# Fitting a minibinder to the strands of curlin

The site on this Roseobacteraceae curlin posed a mixed chemical problem. Its strands placed hydrophobic side chains and glycines beside exposed acidic groups, so a partner had to cover nonpolar surface while accommodating nearby charge. The starting design, a 65-residue minibinder, approached it mainly with a helix and the loop that followed. All structures and effects on binding described here were computed predictions, not laboratory measurements.

Target sequence: MKFFLSTIAITALTAGTALAGNVSIVDQLGLGNAQGTFQGGDGNLSLTGQVGIANGSLTIQDGFGNTSGTAQIGVGNMSVTDQWGTGNVAGTLQVGTNGHYSETNQAGHGNVSLTVQSDAYTPAHP

Starting binder: DIEFEWPKDATREQRSKVRKLAFAAYKLKIAKKLGVPVKTPYDPEVKGNFVEIEIDGKKFRARLN

In silico complex, binder last:
């Protein structure tokens, strides 16, 4: 899995920088994961990885050179990334079974966002 | 998959909102089938296999295939 995901990401970045189009790479493992990617313009890159059950990811990119990376590991996580403009960068990581929700909306130029969500630390009774 | 129908004068923001609502409806359908709770601020009204929304007097529609 690590090698496979790493190989796809490298290829996508190379293709995205060499083409006048958009690049979307999705890797799904598990049951009932859903993904939608909508790219308008040129040079937009979207990477999505979903591992688990019933994770949902929606990426909307409109403009030039926007980059989005989403990783969901667990159950019932939902992510929305909406980029409008040029050179916006968004990263989202959701880990857990509590069903995290994230929505990142970027409009303009050069905006950078990083979202990390995880279940509350629940030791086996501290 | 989702098929969208919107007016020719739909704004980028209107299209984005419709995409978000339609995707929420699609995920709710899958999550209900799997018995998984879903957290989303969107509460789409689904009629059969469509999501229909009125924004600023304009009608938007998404077909959930």
């Amino acid at each position: 899995m690590k090698f496979f995901l790493s190989t796809i990401a490298i290829t996508a970045l190379t293709a995205g920088t060499a083409l006048a189009g958009n690049v979307s790479i999705v890797d799904q493992l598990g049951l009932g994961n859903a993904q939608g990617t909508f790219q308008g313009g040129d040079g937009n890159l979207s990477l999505t990885g979903q591992v688990g059950i019933a994770n949902g990811s929606l990426t909307i990119q409109d403009g030039f050179g926007n980059t989005s990376g989403t990783a969901q590991i667990g159950v019932g996580n939902m992510s929305v990334t909406d980029q409008w403009g040029t050179g916006n960068v968004a990263g989202t990581l959701q880990v857990g079974t509590n069903g995290h929700y994230s929505e990142t909306n970027q409009a303009g130029h050069g905006n950078v966002s990083l979202t990390v969500q995880s279940d509350a630390y629940t030791p086996a009774h501290p | 998959d989702i098929e969208f129908e919107w007016p020719k004068d739909a704004t980028r923001e209107q299209r984005s909102k419709v995409r978000k609502l339609a995707f929420a409806a699609y995920k709710l359908k899958i999550a209900k089938k799997l018995g998984v709770p879903v957290k989303t601020p969107y509460d789409p009204e689904v009629k059969g296999n469509f999501v229909e929304i009125e924004i600023d007097g304009k009608k938007f529609r998404a077909r959930l295939n």

Each mutant was made from, and compared with, the best binder up to that point, called the template.

## 1. Arg12→Gln

Replacing Arg12 of the binder's helix with glutamine was predicted to weaken binding. The arginine had formed salt bridges with target Asp62 and Asp82, hydrogen-bonded to the Gln83 backbone and rested against Trp84. The mutant could not be placed with confidence, so its contacts were unknown, but a neutral amide cannot supply that charge pairing.

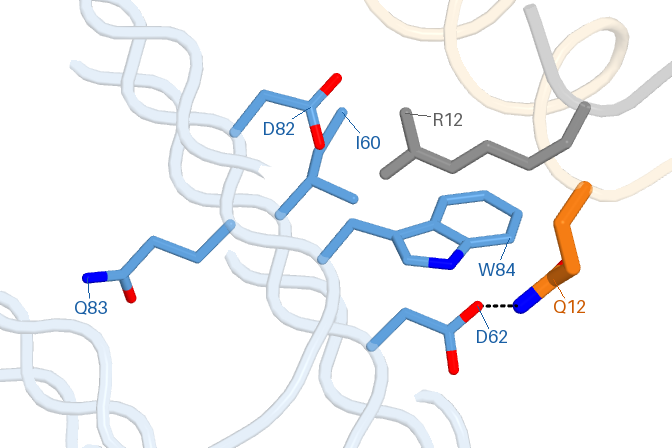
Arg12→Gln near Asp62, Asp82, Gln83 and Trp84, with the old side chain gray, the new one orange and target residues blue. Here and below, any dashes link polar atoms that lie close in one sampled model; some don't hold up in repeat predictions, and the text doesn't count them.

## 2. Leu34→Tyr

Tyrosine at the far end of the helix left predicted binding about the same. Leucine had touched target Leu31, while the ring also reached Gly32 and Ile53, and binder Ile30 picked up target Ala54. The wider coverage brought no evident advantage, and the template was unchanged.

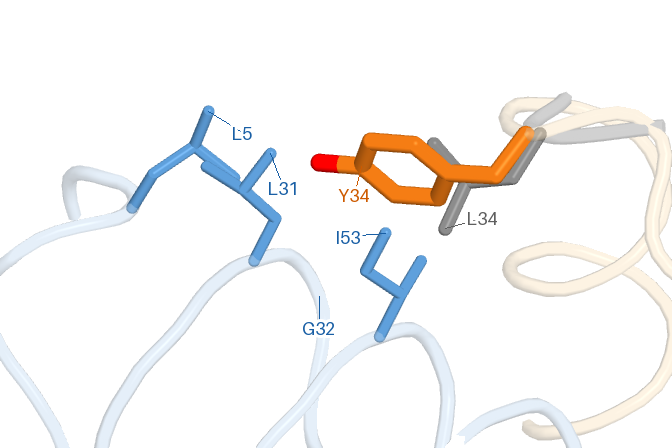
Leu34→Tyr near target Leu31, Gly32 and Ile53, with the old binder overlaid on the new pose.

## 3. Val36→Met and Thr40→Val

This pair of loop replacements was predicted to bind worse. Methionine exchanged the valine's contacts with target Ala54 and Val75 for Ile53. Position 40 moved from target Tyr101 to Met78, which binder Pro41 now touched too. The loop seemed to have settled less favorably, though either replacement could have been responsible.

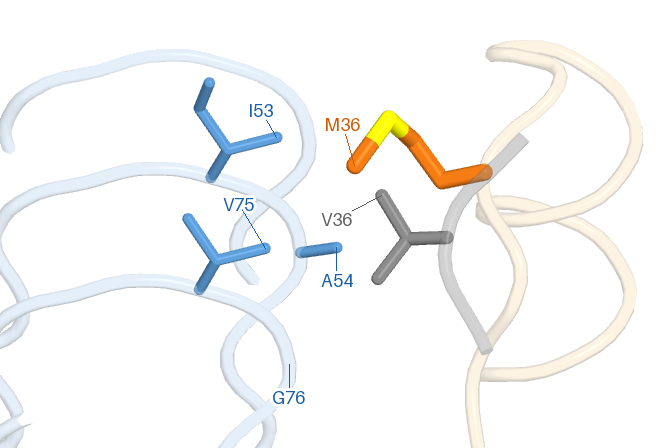
Val36→Met with target Ile53, Ala54, Val75 and Gly76.

## 4. Arg15→Lys

Lysine at helix position 15 made no appreciable difference to predicted binding. The arginine had only grazed target Asp62, and the lysine found no lasting partner. This position appeared peripheral, and the template kept arginine.

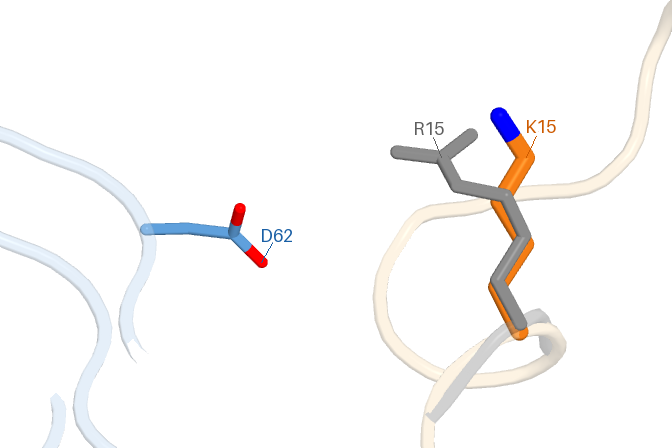
Arg15→Lys with target Asp62.

## 5. Lys20→Arg

For arginine at helix position 20, the predicted effect was negative. The lysine had lain along target Leu58 and Val80, paired with Asp82 and Glu103, and hydrogen-bonded to Asn105. The mutant's placement was too uncertain to read contacts from. Since the charge was conserved, the broad guanidinium group may have fitted poorly where a compact ammonium group had sat.

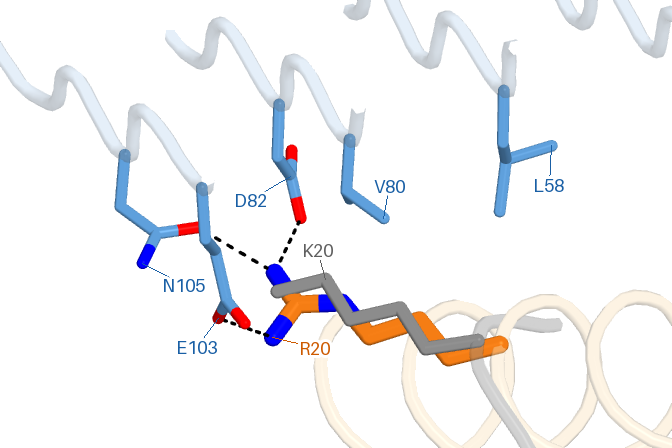
Lys20→Arg among target Leu58, Val80, Asp82, Glu103 and Asn105.

## 6. Ser16→Thr

Adding a methyl group at this helix position had an essentially neutral predicted effect. Serine had hydrogen-bonded to target Asp82, whereas threonine only brushed Asp82 and Ile60. Binder Arg12 also lost its bond to the target's Gln83 backbone, and Lys20 its packing against target Leu58 and Asp82. These losses were apparently tolerable, but serine stayed.

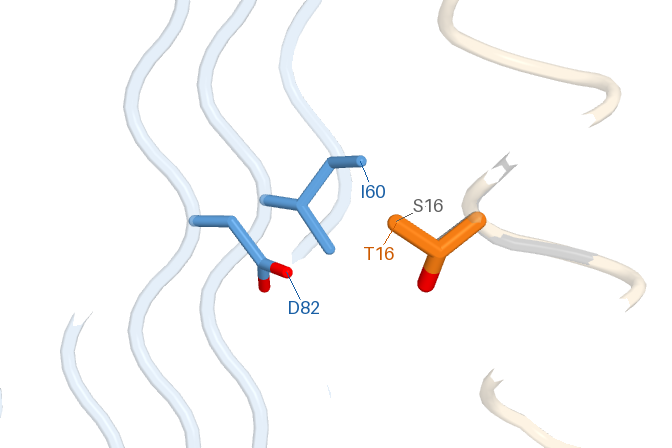
Ser16→Thr near target Ile60 and Asp82, with the old binder overlaid on the new pose.

## 7. Pro41→Leu

Leucine in place of the loop's proline gave a predicted loss. Pro41 had rested against target Tyr101, and no reliable arrangement emerged for the mutant. Proline restricts the backbone, so it may have shaped the loop as well as providing a surface for the aromatic ring.

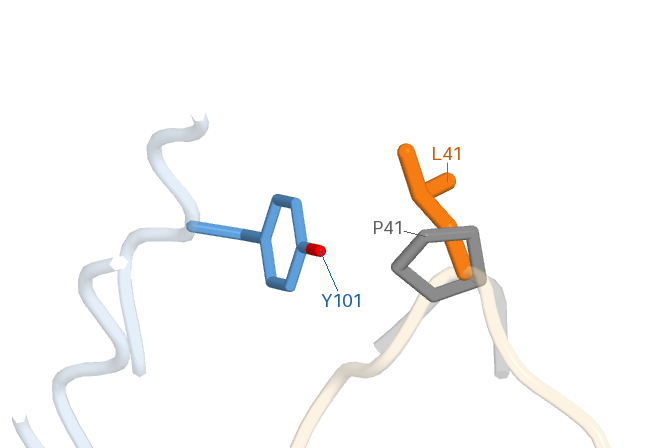
Pro41→Leu with target Tyr101.

## 8. Lys27→Val and Leu34→Tyr

With these helix replacements together, the mutant was predicted to bind far better, and it became the template. Lys27 had stretched across target Asn55, Gly56 and Met78 to hydrogen-bond with the backbones of Gly76 and Asn77. Valine only skimmed Ala34, Gly56 and Met78. Binder Val38 now met target Gly76 and Met78, while Tyr34 again covered target Leu31, Gly32 and Ile53.

Because the tyrosine alone had been neutral, the valine was probably decisive, although it may have needed its partner. Removing a long, charged side chain plausibly spared the cost of partly burying it and let the loop approach the target.

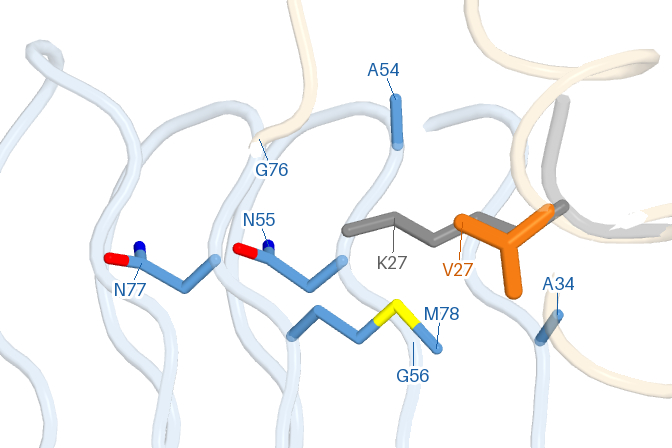
Lys27→Val near target Ala34, Asn55, Gly56, Gly76, Asn77 and Met78.

## 9. Leu28→Lys

Lysine at helix position 28 was predicted to strengthen binding, and this mutant, retaining Val27 and Tyr34, became the template. Neither leucine nor lysine made persistent contact with the target. Binder Val27 settled against target Gly56, and binder Val38 lost target Gly76. These small shifts did not explain the result.

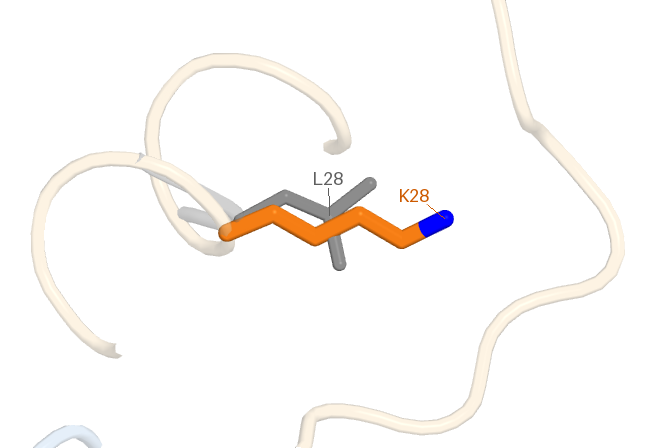
Leu28→Lys, with no target residue near enough to be drawn.

## 10. Ala24→Leu

Enlarging this helix residue produced a large predicted loss. Alanine had scarcely reached target Met78, whereas leucine pressed against it. Binder Val27 also gained Met78 and Lys20 regained target Leu58, while binder Tyr42 no longer lay against target Glu103. The added contacts did not account for the loss, though extra bulk may have disturbed the seating of helix and loop.

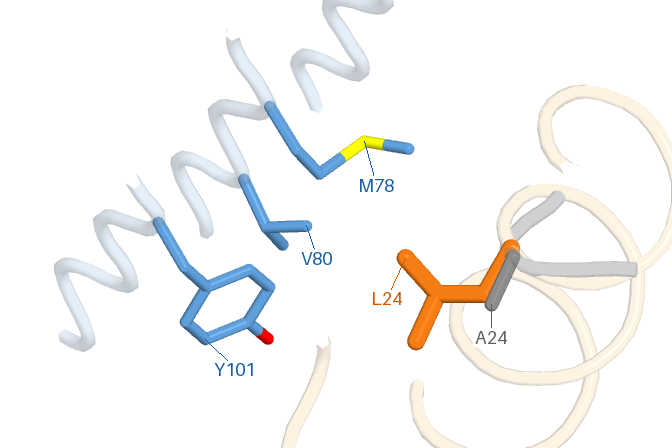
Ala24→Leu near target Met78, Val80 and Tyr101.

## 11. Val38→Asn and Lys39→His

The predicted effect of these adjacent loop replacements was negative. Valine had covered target Met78, while asparagine merely brushed Gly76. Histidine kept the lysine's hydrogen bond to the target's Asn98 backbone and added one to Gly99. Nearby packing shifted, with binder Val27 moving from target Gly56 to Met78, and Ile30 replacing Val36 against target Ala54. Losing a nonpolar partner for Met78 at position 38 was a plausible cause, but neither replacement was tested alone.

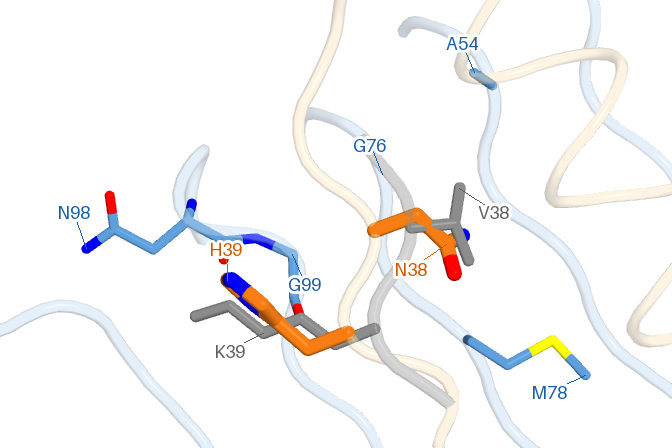
Val38→Asn and Lys39→His near target Gly76, Met78, Asn98 and Gly99.

## 12. Arg12→Trp and Tyr42→Ser

This mutant, altered in both helix and loop, was predicted to bind far worse. Tryptophan lay against target Phe38, Gly40, Ile60 and Asp62 but could not reproduce the arginine's salt bridges. Tyr42 had touched and hydrogen-bonded to target Glu103, whereas serine had no stable partner. Binder Ser16, Lys39 and Thr40 also lost interactions. New packing by Lys20, Val27 and Val38 apparently did not compensate, and the loss could not be assigned to either replacement.

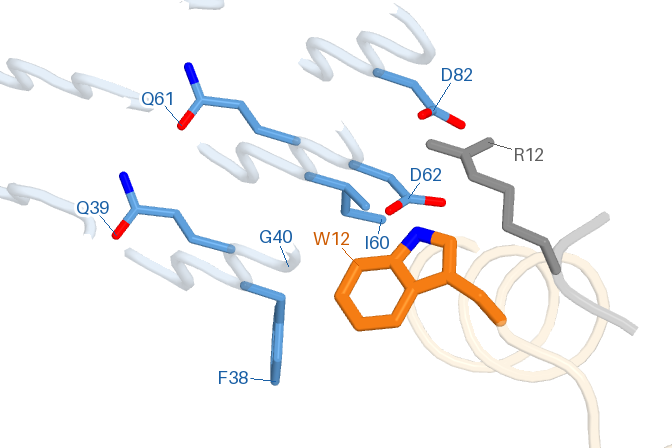
Arg12→Trp near target Phe38, Gly40, Ile60, Asp62 and Asp82.

## 13. Arg12→Asp and Tyr42→Leu

A different pair at the same positions was predicted to weaken binding. Aspartate put a negative charge close to target Asp62, where arginine had provided attraction. Leucine reached target Tyr101 but gave up the tyrosine's hydrogen bond to Glu103. Both charge repulsion and the missing hydroxyl could have contributed.

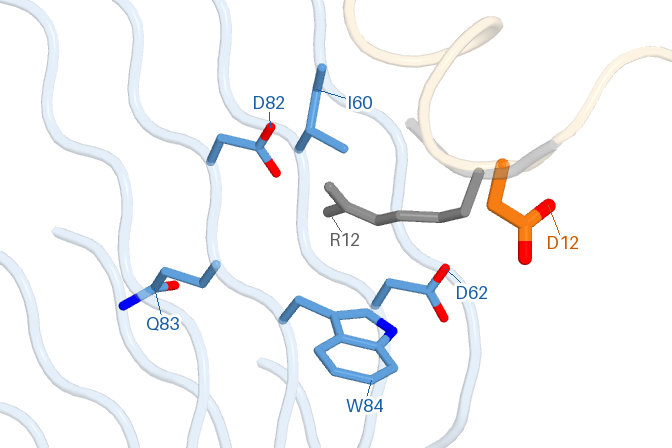
Arg12→Asp near target Asp62, Asp82, Gln83 and Trp84.

## 14. Tyr34→Phe

Removing the hydroxyl at the helix end left predicted binding essentially unchanged. Phenylalanine covered target Leu31, Gly32 and Ile53 just as tyrosine had, suggesting that the ring supplied those contacts. The template kept tyrosine.

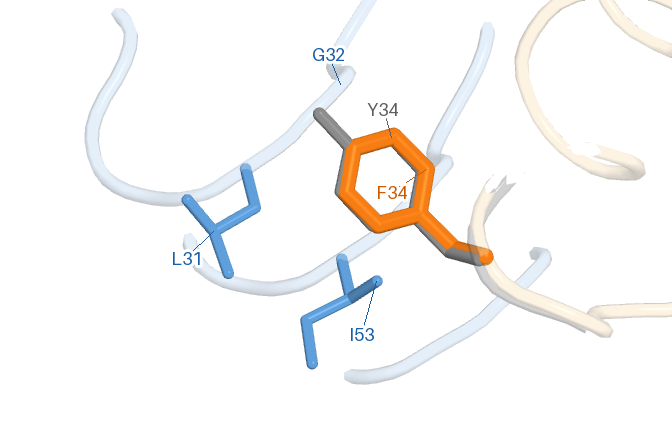
Tyr34→Phe with target Leu31, Gly32 and Ile53.

## 15. Arg19→Met and Val36→Leu

Combining these helix and loop replacements gave a predicted loss. Methionine preserved the arginine's packing against target Phe38 and Ile60, though without its charge. Leucine kept target Val75 but lost Ala54. A poorer loop fit or less positive charge near the acidic patch might have explained the result, and the mutant could not distinguish them.

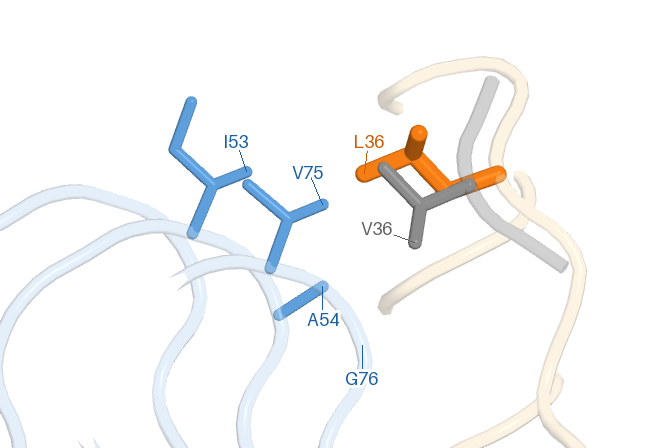
Val36→Leu near target Ile53, Ala54, Val75 and Gly76.

## 16. Arg12→Met and Val36→Leu

Pairing methionine at helix position 12 with the same loop leucine was predicted to weaken binding greatly. Methionine still touched target Trp84, but the salt bridges to Asp62 and Asp82 and the bond to the Gln83 backbone were gone. Leu36 again held only target Val75. The larger drop than in the preceding mutant suggested that methionine substituted less well at position 12 than at 19.

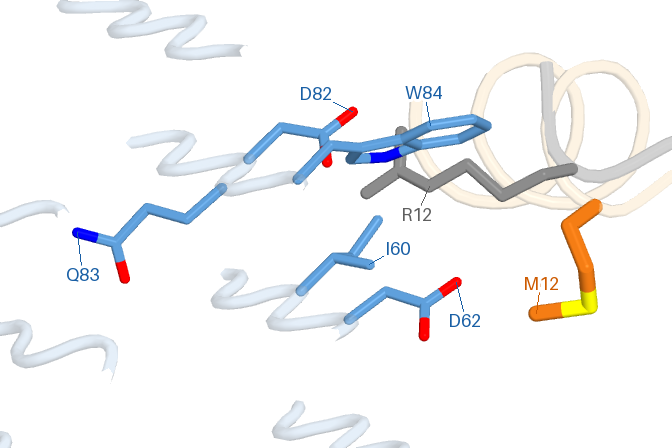
Arg12→Met near target Asp62, Asp82, Gln83 and Trp84.

## What the predictions favored at this site

The best design was mutant 9, carrying Lys27→Val, Leu28→Lys and Leu34→Tyr. It had a confidently modelled interface and was predicted to bind far better than the starting binder.

Final binder: DIEFEWPKDATREQRSKVRKLAFAAYVKKIAKKYGVPVKTPYDPEVKGNFVEIEIDGKKFRARLN

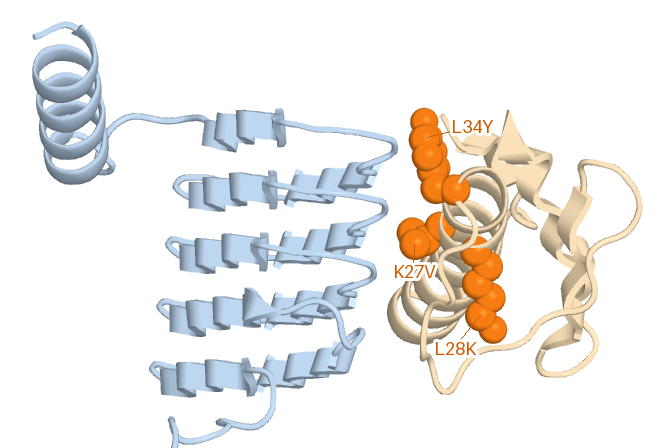
The final complex, with the target pale blue, the binder pale orange and the side chains that differ from the start as orange spheres.

At the target's acidic patch of Asp62, Asp82 and Glu103, the predictions favored arginine at binder position 12 and specifically lysine at 20. Ser16 and Tyr42 added hydrogen bonds there, although threonine was tolerated at 16.

Across the less polar surface, binder Phe4 and Arg19 covered target Phe38, while Phe23, never varied, lay over target Ala34, Gly56, Leu58 and Met78. Beside it, the predictions favored small nonpolar side chains, alanine at 24 and valine at 27. Tyrosine and phenylalanine served equally at 34, and lysine was preferred at 28 for no evident interfacial reason. The loop fared best with proline at 41 and valines at 36 and 38, though the valines were only replaced alongside other residues.

The changes to avoid, on these predictions, were removing the positive charge at 12, enlarging the residues at 20 or 24, and disturbing the loop's fit against target Ala54, Met78 and Tyr101.